# Substitutions at the interface of a minibinder and a DUF2019 protein

The target was a DUF2019 domain-containing protein from Prevotella.

Target sequence: MKKITSNDEALKLFEESSIKHSEASETGEYKKCNKNHDIIIACILYLYDSQQLKLLEPFLEHPHVGVRLWAAFVLLSIEREKAEEVLRDIQNGPYGILRGNALYTLKELEKGNLKFPWQWARKEKK

Starting minibinder sequence: MTYKEIYKEFEDLMLKADGDPEKFLKVFVEKVKELKENGYDKDDLLEVFYAFFHNMQDPSKGYQEEFQKAEEEVLEILK

The two are predicted to dock like this:
């Protein structure tokens, strides 16, 4: 995977890969889904490590549903109510499998089971 | 049946399970076994599993017990 070297690069890759992940999910292109998922996670971890997750806030109003979905997921950690509203809108909208992503995320949040990439992606090594 | 048709079938099942990962993952594992027995490529089936895993609630669900157990079952089936 390409190395991320700045918050601006992380934001650009997050946006691009969220769009690609969403579009691949709707067309059944599972290999592209998995590739872009990994890029999105790397972007999230970079922003988390930089203590800059808040830079995703404008993406809650992004025109592309895939970007809103991923930003809302991450922002559940610091702006729960606002992020939940976005996820509920996606769940109830016309967005195919992304409705499922939003539904399952909200259900796990409701149960108190939701974990974020910085909690599970780094269990093994530092 | 094409991989796009398989993917769409699982999308429908995911939504019908209504946010209950245990319900969906049980059906998913059984279907992976069926598709493997019908000659579908094991590496492709594993990739399909991960694509749905990432979409059920993202990677955070992948470290919960039910998702980890389903992953172990799929890996065993596809050996």
């Amino acid at each position: 995977m390409k190395k991320i070297t700045s918050n601006d690069e992380a934001l650009k890759l997050f946006e691009e890969s969220s769009i690609k992940h969403s579009e691949a999910s709707e067309t059944g292109e599972y290999k592209k889904c998995n590739k872009n998922h990994d890029i999105i996670i790397a972007c999230i971890l970079y922003l988390y490590d930089s203590q800059q997750l808040k830079l995703l806030e404008p993406f809650l109003e992004h025109p592309h549903v895939g970007v809103r979905l991923w930003a809302a997921f991450v922002l559940l950690s610091i702006e729960r109510e606002k992020a939940e509203e976005v996820l509920r809108d996606i769940q109830n909208g016309p967005y195919g499998i992304l409705r499922g992503n939003a539904l399952y995320t909200l259900k796990e949040l409701e149960k108190g089971n939701l974990k974020f990439p910085w909690q599970w992606a780094r269990k093994e090594k530092k | 049946m094409t991989y796009k048709e398989i993917y769409k079938e699982f999308e429908d099942l995911m939504l019908k399970a209504d946010g209950d990962p245990e319900k969906f993952l049980k059906v998913f594992v059984e279907k992976v076994k069926e598709l493997k027995e019908n000659g579908y490529d094991k590496d492709d089936l594993l990739e399909v599993f991960y694509a749905f895993f990432h979409n059920m609630q993202d990677p955070s669900k992948g470290y919960q017990e039910e998702f980890q157990k389903a992953e172990e079952e799929v890996l065993e089936i596809l050996k």

Every structure and binding effect described here was computed rather than measured.

## Helix 1 and the binder's loops

Round 1 introduced Lys4Arg/Tyr7Asp/Asp20Gly, which, per the model, probably lowered affinity sharply. In helix 1, binder Tyr7 had rested against target Ser25, Gly28 and Ile97, whereas Lys4 and the loop residue Asp20 only grazed the target. The variant could not be placed reliably. Trading an aromatic ring for a short, charged side chain was a plausible cause, but no substitution was tested alone.

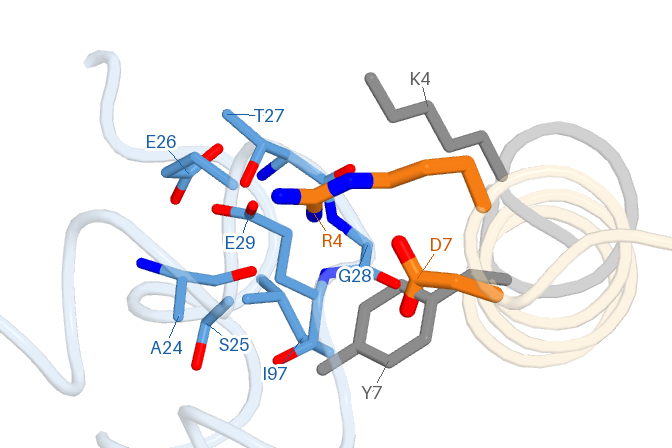
Tyr7Asp and Lys4Arg are overlaid on the earlier pose, with old side chains gray, new ones orange, and target residues including Ser25, Gly28 and Ile97 blue. Only one of the repeated predictions is pictured each time, with dashes for its possible hydrogen bonds; the description keeps to bonds found in a majority of the models.

Round 2 tried Lys61Gly, which would probably leave binding about unchanged. The binder's loop lost its contact with target Tyr104, and binder His54 let go of target Asn34, while binder Pro59 picked up target Leu69. These changes may have offset one another, and the starting design remained the baseline.

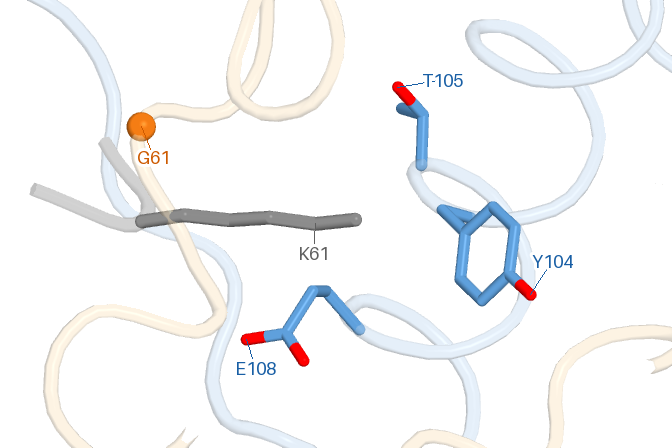
Lys61Gly is shown with target Tyr104, Thr105 and Glu108.

With Gly19Ala in place in round 3, predicted binding was far weaker than for the baseline. This loop glycine had lightly brushed target Leu103, Tyr104, Lys107 and Lys111, and the alanine variant had no dependable bound structure. Perhaps there was no room for a methyl group, or the loop needed a backbone shape that only glycine adopts easily.

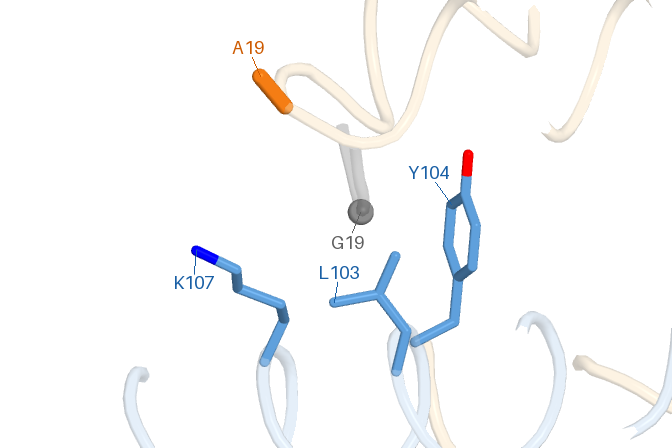
Gly19Ala is overlaid on the earlier pose beside target Leu103, Tyr104 and Lys107.

In round 4, modelled binding after Ser60Glu moved steeply downward. The small loop serine had sat just within reach of target Phe73, Leu114, Lys115 and Trp120. A longer, charged side chain may have been hard to fit beside this largely nonpolar group, although no trustworthy complex emerged to confirm that.

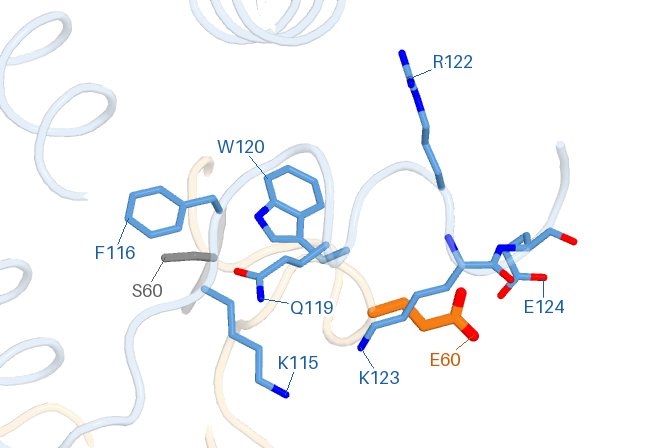
Ser60Glu is overlaid on the earlier pose near target Lys115, Phe116 and Trp120.

## Helix 3 and the target's aromatic residues

Round 5 made Phe52Trp in helix 3, which, per the model, probably did not alter affinity. Either ring leaned on target Ile97, so the larger one found no new partner. Hydrogen bonds appeared elsewhere, to target Tyr104, Thr105 and Trp120, but brought no net benefit, and phenylalanine stayed.

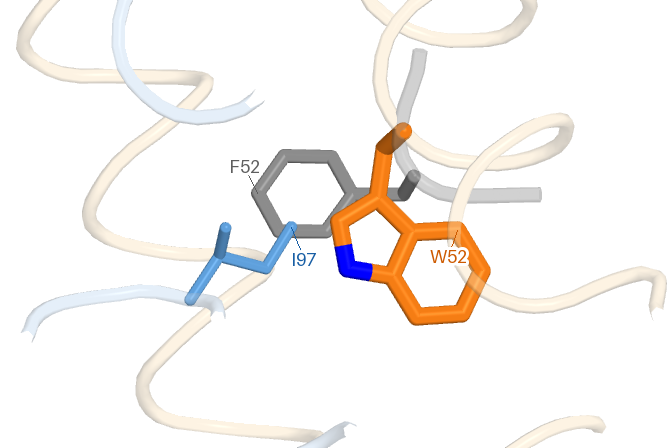
Phe52Trp is shown at target Ile97, with the old binder overlaid on the new pose.

Round 6 tested Pro59Phe, which was predicted to improve binding greatly. In the loop after helix 3, proline had touched target Trp70 and Trp120; phenylalanine nestled among target Leu69, Trp70, Phe73 and Asn101. Binder Asn55 also gained a hydrogen bond to target Asn101, and binder Asp58 met target His37 through packing and a backbone hydrogen bond. The broad ring likely buried hydrophobic surface that proline could not cover. This variant became the baseline.

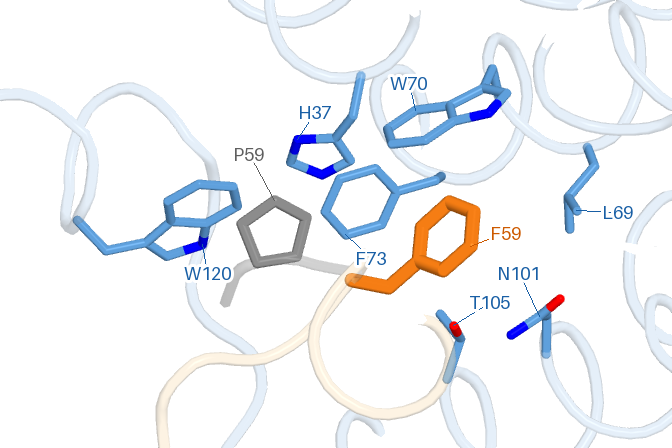
Pro59Phe is shown among target Leu69, Trp70, Phe73, Asn101 and Trp120.

With Met56Ile in round 7, computed binding was much weaker than for the new baseline. Both side chains reached target Tyr104 from helix 3, but binder Glu11 lost its hydrogen bond and packing with target Ile97. Isoleucine branches next to the backbone and is less adaptable than methionine, so it may have shifted how the helices sat. New contacts with target Tyr104 and Ser25 did not compensate.

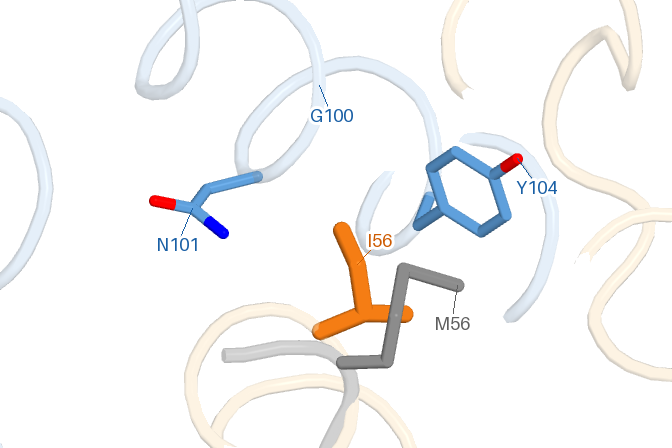
Met56Ile is shown with target Gly100, Asn101 and Tyr104.

## The surface around target Ile97

In round 8, predicted binding after Glu11Asp/Leu15Val/Ala51Leu fell far below the baseline. In helix 1, binder Asp11 kept the salt bridge to target Arg99 but gave up target Gly96 and Ile97, and the shorter Val15 scarcely reached that arginine. In helix 3, binder Leu51 lay against target Ser25 and Ile97, where alanine had met Gly28 and Tyr30. This round alone could not apportion the loss.

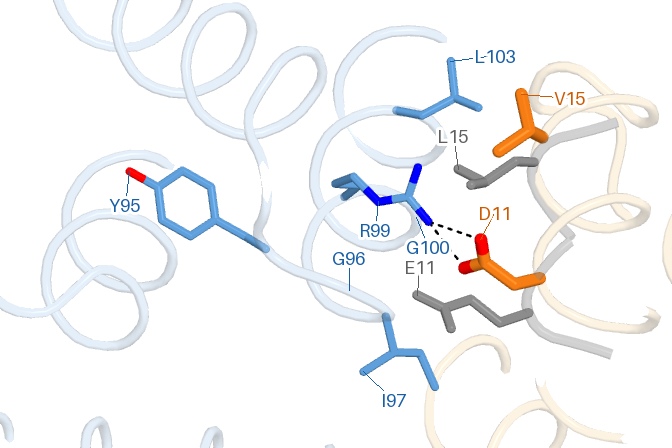
Glu11Asp and Leu15Val are shown with target Gly96, Ile97, Arg99 and Leu103.

Round 9 isolated Glu11Asp, which, per the model, probably lowered affinity severely by itself. Aspartate retained the contact with target Gly96, the hydrogen bond to the Ile97 backbone and the Arg99 salt bridge, and it escaped the like charge of target Glu26. However, it no longer packed against Ile97, suggesting that covering this nonpolar residue mattered more than easing repulsion.

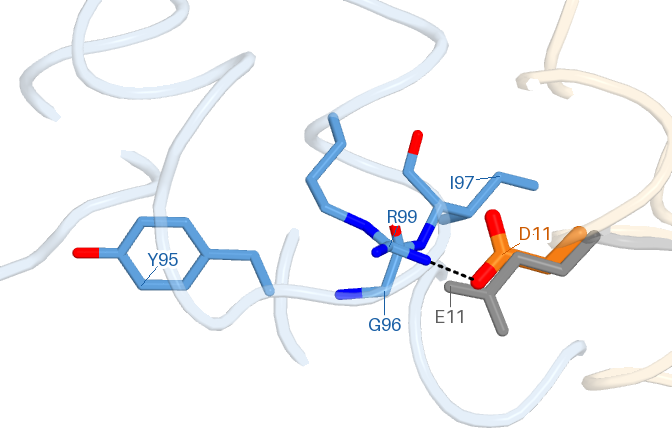
Glu11Asp is shown with target Tyr95, Gly96, Ile97 and Arg99.

## The regions around target Lys115 and Tyr30

Round 10 introduced Gly62Gln, with which binding would probably be improved. Glycine had made no lasting contact from this loop position. Glutamine hydrogen-bonded to target Glu108 and the Asn113 backbone and lay along target Lys115, while binder Asp58 added a contact with target His21. The long amide side chain apparently extended the interface onto a polar patch, and it joined Pro59Phe in the baseline.

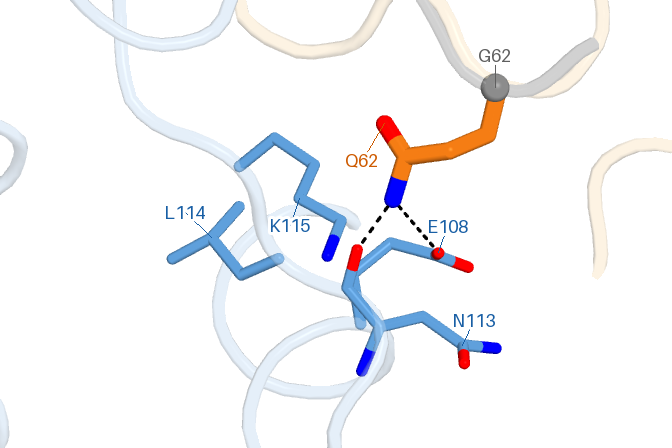
Gly62Gln is shown with target Glu108, Asn113 and Lys115.

With Tyr50Ile in round 11, expected binding was far weaker than for the baseline. The helix 3 tyrosine had rested on target Tyr30, and without it the binder's placement became uncertain. A compact, branched side chain may have been a poor replacement for contact between two rings.

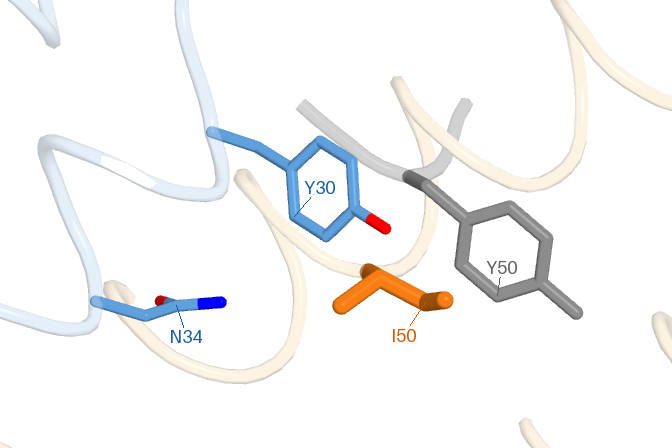
Tyr50Ile is shown with target Tyr30 and Asn34.

In round 12, modelled binding after Tyr7Phe/Glu11Leu/Ala51His moved upward. Binder Phe7 lost tyrosine's hydrogen bond to the target Ser25 backbone but touched Ile97 as well as Gly28. Binder Leu11 gave up the hydrogen bond to target Ile97 while still covering it and Gly96, now without a charge. Binder His51 hydrogen-bonded to the backbones of target Ser25 and Tyr30 and packed against both, besides Gly28. A more hydrophobic surround for Ile97 may have helped, though the credit belonged to the set. All three entered the baseline.

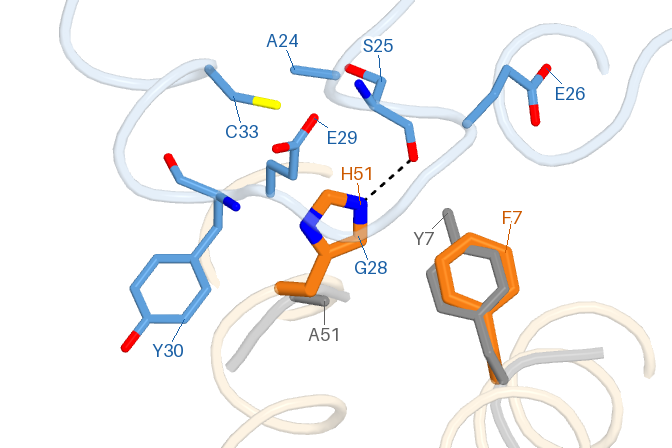
Ala51His and Tyr7Phe are shown with target Ser25, Gly28 and Tyr30.

Round 13 made Gln62Glu, which, per the model, probably left affinity where it was. Glutamate stayed against target Lys115 but lost the hydrogen bonds that glutamine now made to the Asn113 and Lys115 backbones. Binder Tyr63 gained one to target Asn113, possibly compensating. Glutamine was retained.

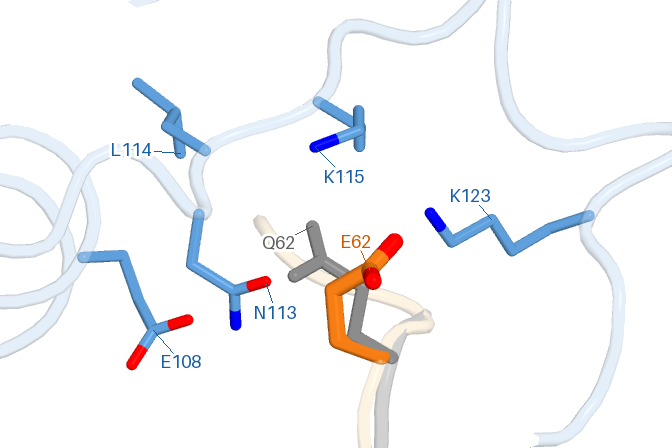
Gln62Glu is shown with target Glu108, Asn113 and Lys115.

Round 14 revisited Lys61Gly, and binding was predicted to be compromised. In this baseline the lysine leaned on target Trp120, which glycine hardly reached, and binder Phe7 also lost target Ile97. The same substitution had been neutral when the lysine faced target Tyr104, so its cost seemed to depend on how the loop sat.

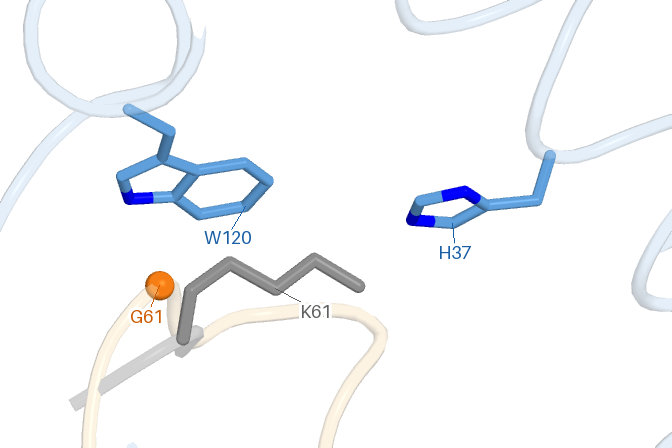
Lys61Gly is shown with target His37 and Trp120.

With His51Ala in round 15, computed binding was about the same as for the baseline. Alanine kept only the contact with target Gly28, while binder Glu47 gained a hydrogen bond to target Tyr30. Histidine stayed, but its hydrogen bonds appeared dispensable, which pointed to Tyr7Phe/Glu11Leu as the likelier source of the gain in round 12.

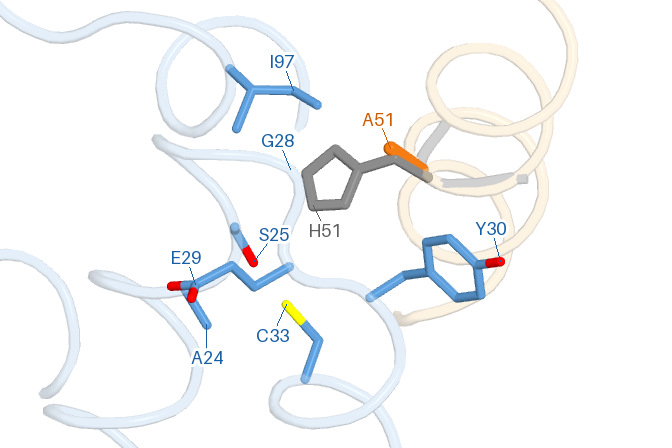
His51Ala is shown with target Ser25, Gly28 and Tyr30.

## Contacts with target His37, Trp70 and Arg99

In round 16, predicted binding after Asp58Leu dropped steeply. At the end of helix 3, aspartate had hydrogen-bonded to target His21 and, through its backbone, to His37. Leucine touched target His37 and Trp70 but made neither bond, and binder Phe59 slipped off target Leu69. This site seemed to need a polar partner.

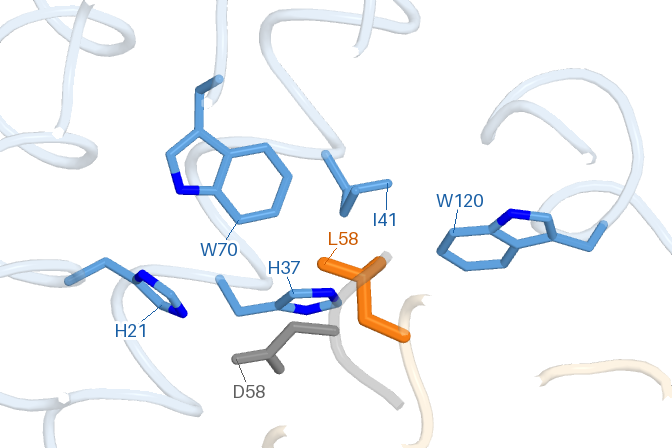
Asp58Leu is shown with target His21, His37 and Trp70.

Round 17 tested Phe59Leu, which, per the model, probably reduced affinity greatly. Leucine kept target Asn101 but lost Leu69, Trp70 and Phe73, and neighbouring binder Asp58 lost its hydrogen bonds to target His21 and His37. Hydrophobicity alone was apparently insufficient without the ring's reach and flat face.

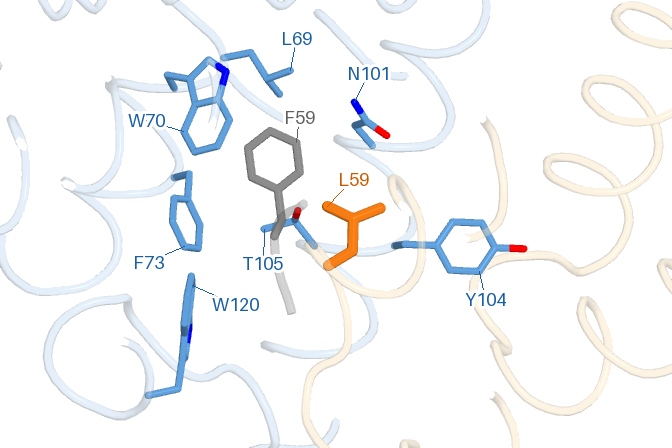
Phe59Leu is shown among target Leu69, Trp70, Phe73 and Asn101.

Round 18 tried Asp58His, which was expected to leave binding essentially untouched. Histidine preserved the hydrogen bonds to target His21 and His37, added one to Asn34 and touched Cys33, although binder Tyr63 lost target Glu108. Set beside the leucine result, this suggested that hydrogen bonding mattered here more than negative charge. Aspartate stayed.

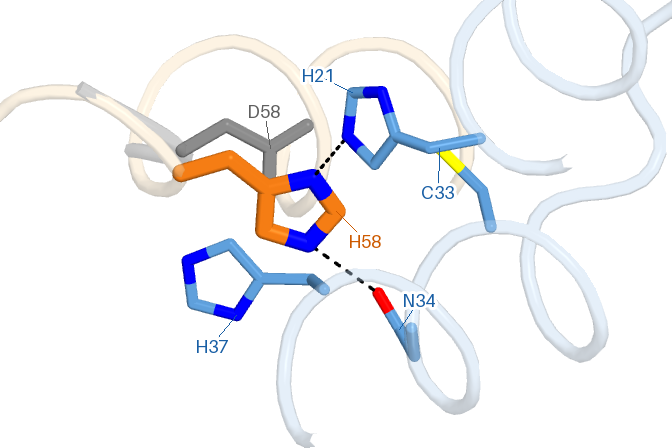
Asp58His is shown with target His21, Cys33, Asn34 and His37.

In round 19, modelled binding after Leu15Trp moved neither up nor down. From helix 1, leucine had rested on target Arg99, and tryptophan spread onto Gln91, Gly100 and Leu103 as well. The contacts did not explain why the wider footprint brought no gain, and leucine was kept.

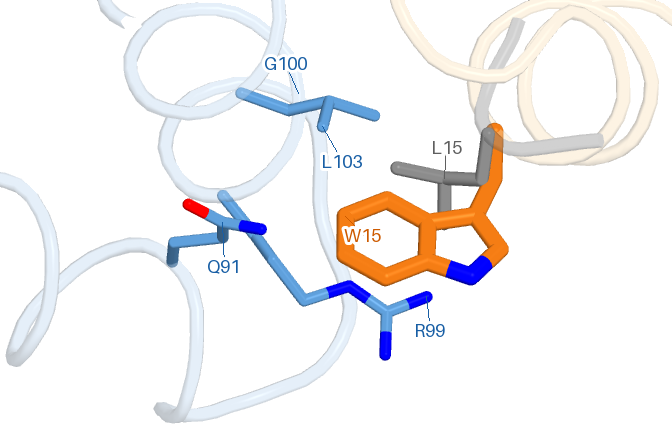
Leu15Trp is shown with target Gln91, Arg99, Gly100 and Leu103.

## The whole interface

The best design was that of round 12, carrying Tyr7Phe/Glu11Leu/Ala51His/Pro59Phe/Gly62Gln, and it was predicted to bind far better than the start.

Final sequence: MTYKEIFKEFLDLMLKADGDPEKFLKVFVEKVKELKENGYDKDDLLEVFYHFFHNMQDFSKQYQEEFQKAEEEVLEILK

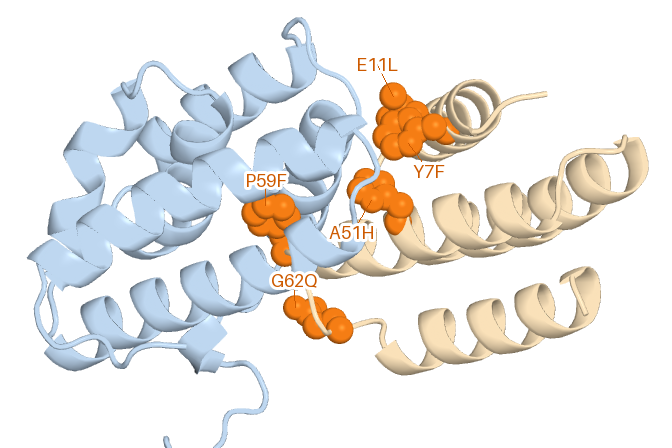
The final complex is shown with the target pale blue, the binder pale orange and the side chains that differ from the start as orange spheres.

The predictions favored an aromatic ring at binder position 59, set against target Leu69, Trp70 and Phe73, beside a hydrogen-bonding aspartate or histidine at 58. They also favored nonpolar cover for target Ile97 from binder Phe7 and Leu11, with an aromatic residue at 52. Binder Tyr50 suited target Tyr30, and binder Met56 suited target Tyr104. In the binder's loop, glutamine or glutamate at 62 reached target Lys115, and Lys61 was worth keeping once it met target Trp120.

Extra contacts from binder positions 15 and 51 offered no clear benefit. The substitutions to avoid were aspartate at 11, isoleucine at 50 or 56, leucine at 58 or 59, and the enlargement of binder Gly19 to alanine or Ser60 to glutamate.